A nanobody against a RelE/ParE family toxin

The surface covered by this nanobody spans helices and neighbouring strands of a type II toxin-antitoxin RelE/ParE family toxin from Streptosporangiales. All structures and binding outcomes described here were computed, not measured.

Target sequence: MEQATEYLLGLATARSKRKRRQAFDVAILLEELGATGVLENPLQHRQLEGELWELKTTELRLPYYELMDAEHGRIARITHVFEKAKGKTAEGKIPRAHIRRGLAIIEEDRKC

Starting nanobody, numbered sequentially: EVQLVESGGGLVQPGGSLRLSCAASGSITGYLEMAWYRQAPGKGRELVAGINLVGPTNYADSVKGRFTISRDNAKNTLYLQMNSLRPEDTAVYYCAFRPLGYIYFGGFGYWGQGTLVTVSS

At the outset, the binder's CDR3 paired with a target strand through backbone hydrogen bonds, while CDR1 and CDR2 rested on the helices. Each trial was made on, and compared with, the best design so far.

The first trial made G109R in CDR3, where the glycine backbone hydrogen-bonded to target His72. The predicted binding call was an improvement, and the substitution was kept. Arginine both hydrogen-bonded to and packed against His72, probably adding contact that glycine could not supply.

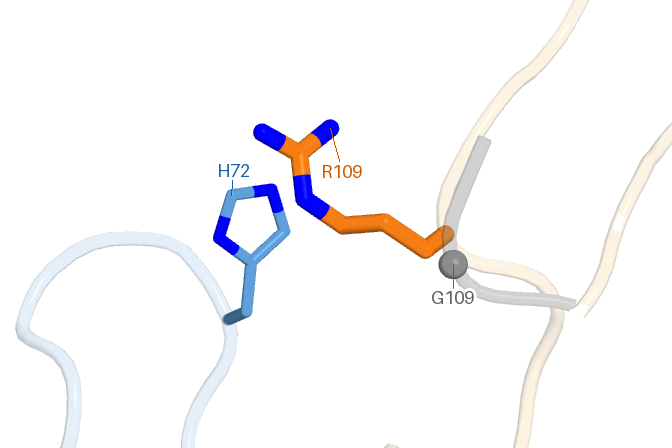
G109R beside target His72, with the old side chain gray, the new one orange and target residues blue. These views use one predicted model apiece and draw its polar contacts as dashes; a bond that most other predictions lack is treated as absent in the text.

G101L/F105Y altered a glycine paired with the backbone of target Ile78 and a phenylalanine lying against target Leu33, Gly37, Glu66, Arg74 and Ala76. Modelled binding improved, and both were carried forward. With backbone pairing intact, Leu101 packed on target Glu2, Ala4 and Ile78, and Tyr105 added a hydrogen bond to Glu66. Either gain could be responsible.

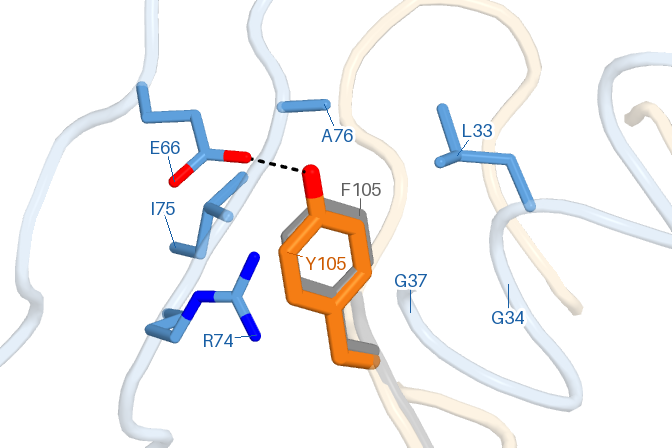
F105Y among target residues including Leu33, Glu66 and Arg74.

L100R/Y105S replaced that tyrosine and a CDR3 leucine touching target Thr5 and Leu8. When the pair was introduced, predicted binding declined sharply. The binder could not be placed reliably; a charge on a largely nonpolar patch and the missing ring were both plausible causes.

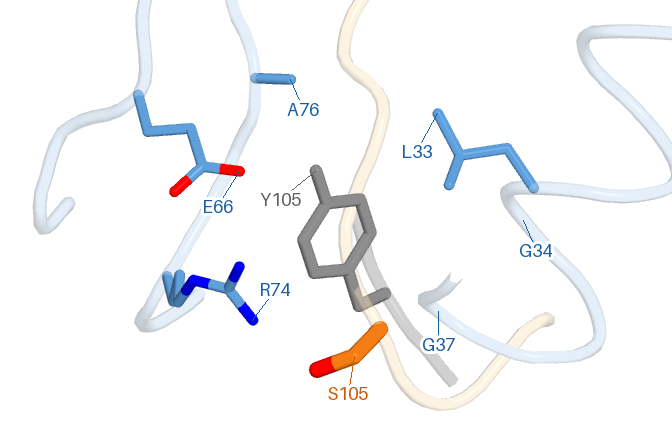
Y105S with target Leu33, Glu66, Arg74 and Ala76.

L32F/G55V changed a CDR1 leucine resting on target Ala27, Leu30 and Glu31 and a CDR2 glycine without lasting contact. The computed call was much weaker binding. Val55 reached Ala27, but Phe32 made no consistent contact, suggesting that the ring could not occupy the leucine's place.

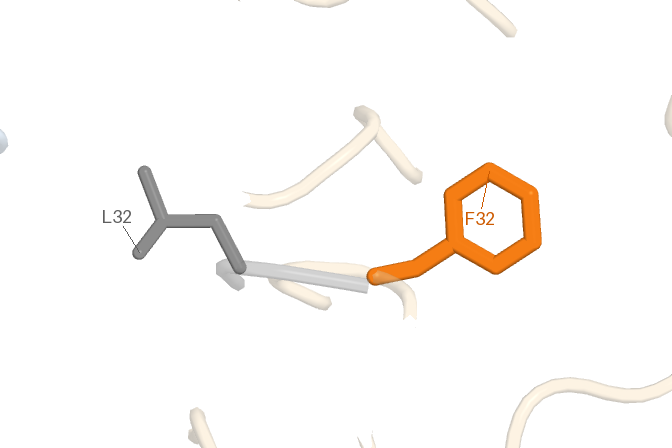
L32F, with the old binder superposed on the new pose and no target residue near enough to draw.

L53Y/L100E exchanged leucines that contacted target Leu9 and Ala12 (from CDR2) and Thr5 and Leu8 (from CDR3). Predicted binding afterwards was greatly reduced. Tyr53 hydrogen-bonded to the backbone of target Ala23 and Ala27, and Glu100 to Thr5. However, Glu100 lost Leu8, and binder Leu32 left Ala27 and Glu31, so the new bonds apparently did not repay the lost packing.

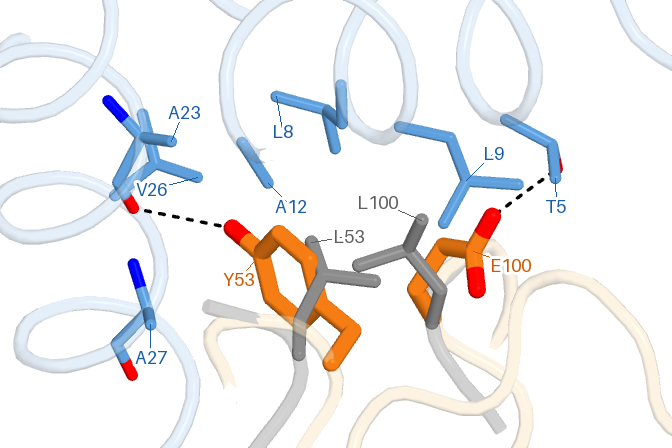
L53Y/L100E with target Thr5, Leu8, Ala12, Ala23 and Ala27.

L101I/Y104L involved the leucine on target Glu2, Ala4 and Ile78 and a tyrosine on target His72 and Ile75. With these introduced, modelled binding held steady, and the pair was not adopted. Both replacements retained those contacts, suggesting that these aliphatic side chains were adequate substitutes.

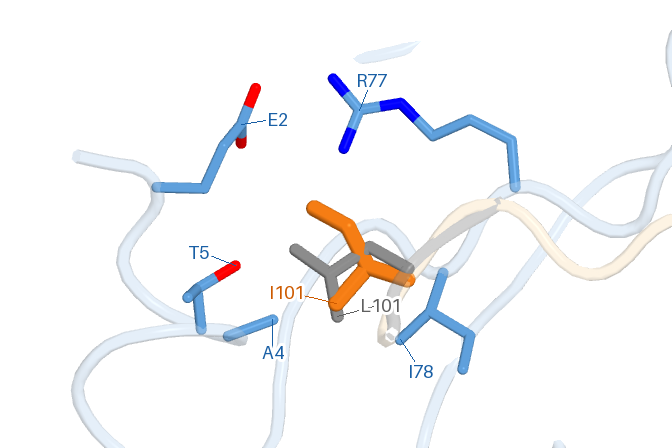
L101I with target Glu2, Ala4 and Ile78.

L100Q/Y104G removed the leucine on target Thr5 and Leu8 and the tyrosine on His72 and Ile75. The call was for far weaker predicted binding, and no dependable pose emerged. Every polar replacement of Leu100 had now fared badly, although always alongside another substitution.

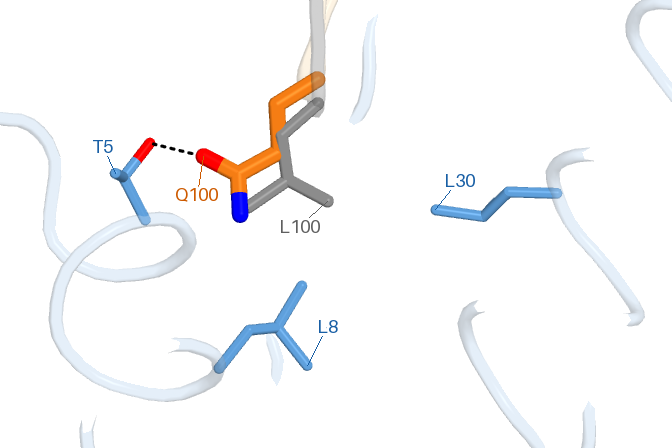
L100Q with target Thr5, Leu8 and Leu30.

E33Y/R109G changed a CDR1 glutamate near the like-charged target Glu31 and the arginine packed on target His72. Computed binding after these substitutions was reduced. Tyr33 only grazed Glu31, and Gly109 offered His72 just a backbone hydrogen bond. Reversing the earlier arginine gain probably contributed, leaving the tyrosine's effect uncertain.

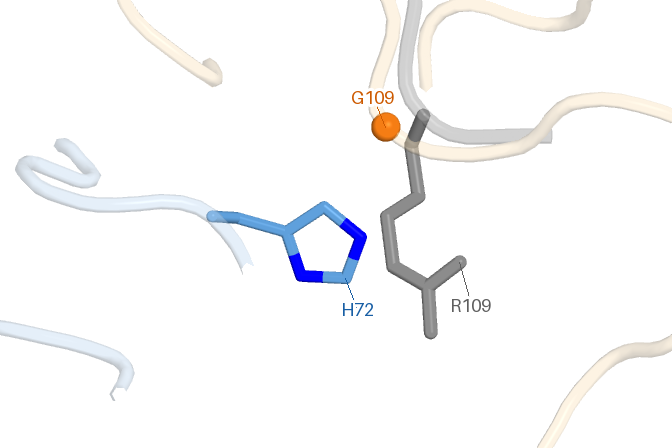
R109G beside target His72.

E33V/P56L replaced the same glutamate near target Glu31 and a CDR2 proline on target Phe24. When they were introduced, predicted binding improved, and both were retained. Val33 packed on Glu31, whereas Leu56 only brushed Phe24 and Ile28. Relief of charge repulsion together with the new packing was a likely reason, though neither substitution was tested alone.

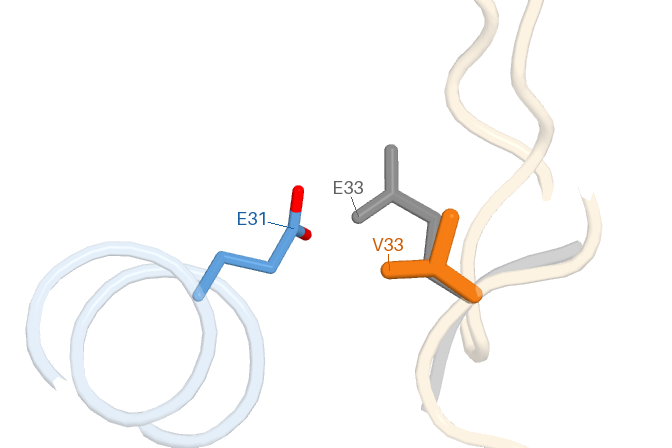
E33V beside target Glu31.

L53F/L101F altered a leucine now lightly touching target Leu8, Leu9 and Ala12 and the leucine on Glu2, Ala4 and Ile78. The modelled call was weakened binding. Phe53 packed more broadly on the helices, but binder Leu32 lost Ala27. Phe101 kept its backbone bond yet no longer packed on Ala4 or Ile78, perhaps because a ring fitted poorly there.

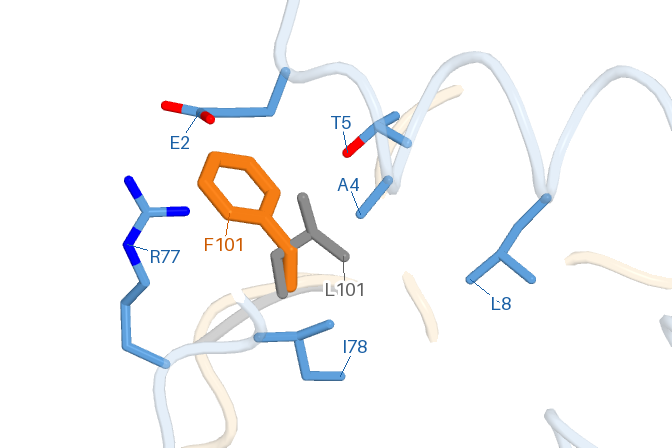
L101F with target Glu2, Ala4 and Ile78.

L56F/L101Y changed the leucine brushing target Phe24 and Ile28 and, again, the one on Glu2, Ala4 and Ile78. Binding was then predicted to be much reduced. Phe56 settled on Phe24, while Tyr101 gave up the same packing as phenylalanine had, again pointing to a site ill suited to rings.

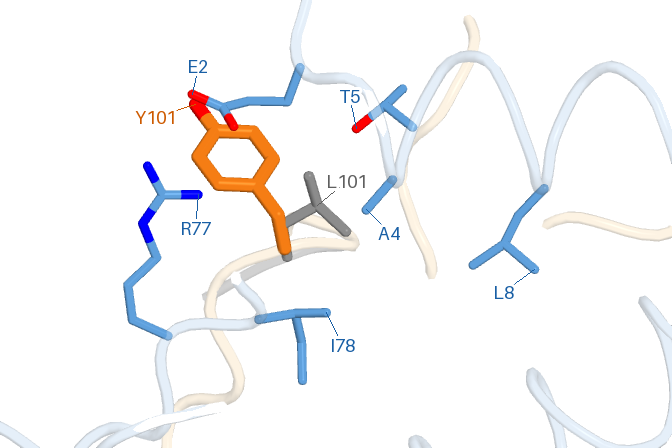
L101Y with target Glu2, Ala4 and Ile78.

I103Y replaced a CDR3 isoleucine that packed on target Leu30 and Leu33 and paired with the backbone of Ala76. Once it was introduced, computed binding declined steeply. Tyr103 kept the pairing and hydrogen-bonded to the Leu30 backbone, but lost Leu33. The ring was probably too bulky for this spot between helix and strand.

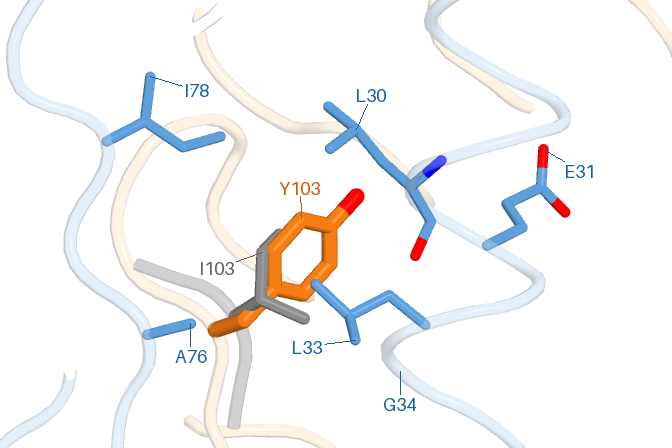
I103Y with target Leu30, Leu33, Ala76 and Ile78.

I103Y/Y104I changed that isoleucine on target Leu30 and Leu33 together with the tyrosine on His72 and Ile75. The predicted call was greatly weakened binding. Both new residues barely reached the target, and the backbone bond to Ala76 disappeared. Because I103Y alone had been very costly, Ile104 could not be judged separately.

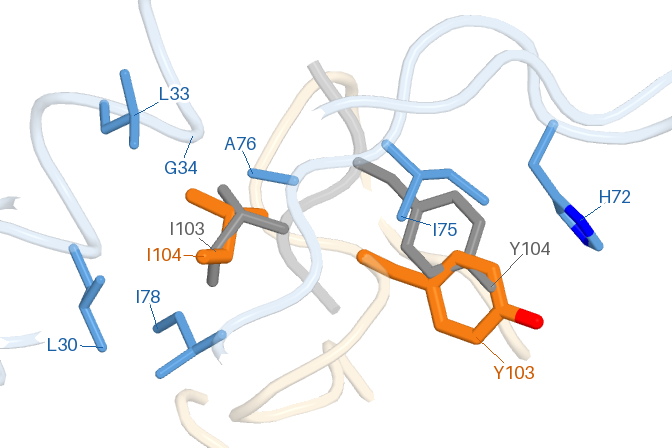
I103Y/Y104I with target Leu30, Leu33, His72, Ile75 and Ala76.

I103F placed a ring without a hydroxyl at the isoleucine's site on target Leu30 and Leu33. Modelled binding after the substitution was far lower. Phe103 preserved the old contacts and added Gly34 and Ala76, so the contacts did not explain the decline. Together with the tyrosine result, it suggested a problem of size or shape.

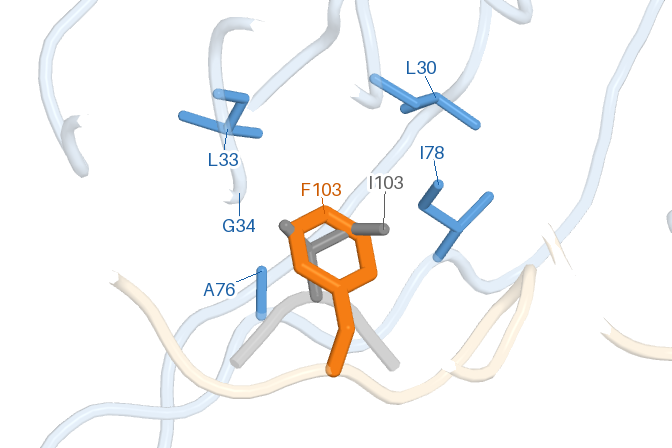
I103F with target Leu30, Leu33, Gly34 and Ala76.

L32D/L56I exchanged the leucine on target Ala27, Leu30 and Glu31 and the leucine skimming Phe24 and Ile28. With the pair introduced, predicted binding fell greatly. Ile56 packed on Phe24, but Asp32 lost Ala27 and scarcely touched Leu30 or Glu31. Lost nonpolar packing, possibly compounded by repulsion from Glu31, was a reasonable explanation.

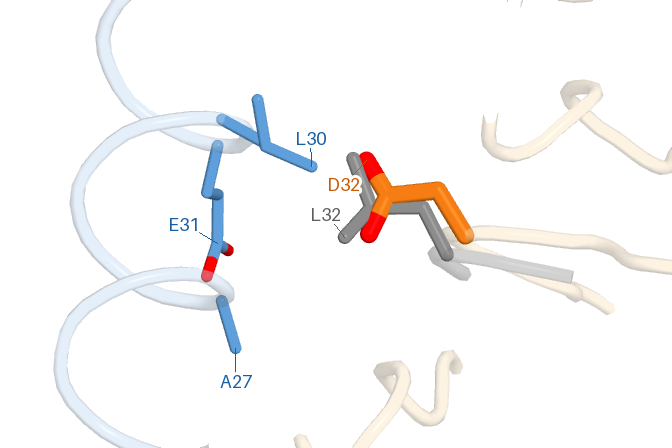
L32D with target Ala27, Leu30 and Glu31.

L101I/Y102F changed the leucine on target Glu2, Ala4 and Ile78 and a CDR3 tyrosine on target Ile75 and Arg77. The computed call was essentially unchanged binding, and the pair was not kept. Ile101 held its backbone bond but no longer packed on Ile78. Phe102 retained the tyrosine's contacts, suggesting that the hydroxyl was dispensable.

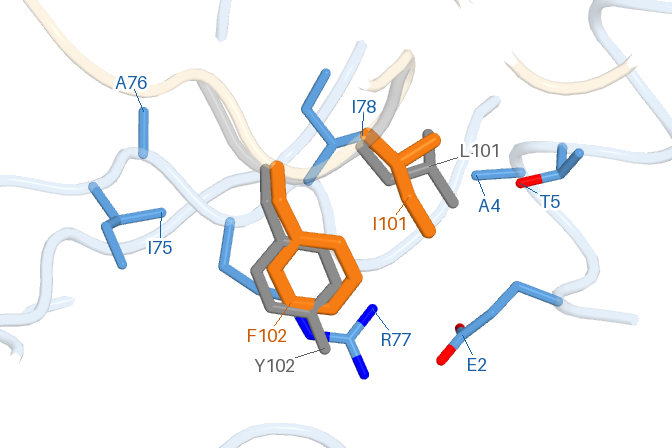
L101I/Y102F with target Glu2, Ala4, Ile75, Arg77 and Ile78.

The best design overall carried E33V/P56L/G101L/F105Y/G109R. It was predicted to bind far better than the starting nanobody, and its interface was modelled with confidence.

Final sequence: EVQLVESGGGLVQPGGSLRLSCAASGSITGYLVMAWYRQAPGKGRELVAGINLVGLTNYADSVKGRFTISRDNAKNTLYLQMNSLRPEDTAVYYCAFRPLLYIYYGGFRYWGQGTLVTVSS

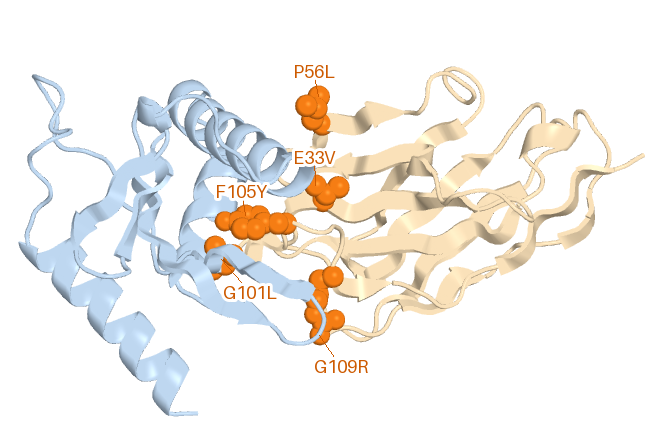
The final complex, with the target pale blue, the binder pale orange and side chains differing from the start as orange spheres.

For this target, the predictions favored a CDR3 paired with the strand at Ala76 and Ile78 and equipped with well-fitting hydrophobic side chains. These were binder Leu100 on target Thr5 and Leu8, leucine or isoleucine at 101 near Ala4, and Ile103 on Leu30 and Leu33. They also favored an aromatic at 102 over target Ile75 and Arg77, tyrosine or leucine at 104 against His72 and Ile75, Tyr105 reaching Glu66, and Arg109 on His72. In CDR1, they favored Leu32 on target Ala27 and Leu30, and a small, uncharged Val33 beside Glu31.

The clearest feature to avoid was an aromatic ring at binder position 103. On evidence from paired substitutions, the predictions also disfavored rings at 32, 53 and 101, polar residues at 100, very small residues at 104 or 105, and acidic side chains facing target Glu31.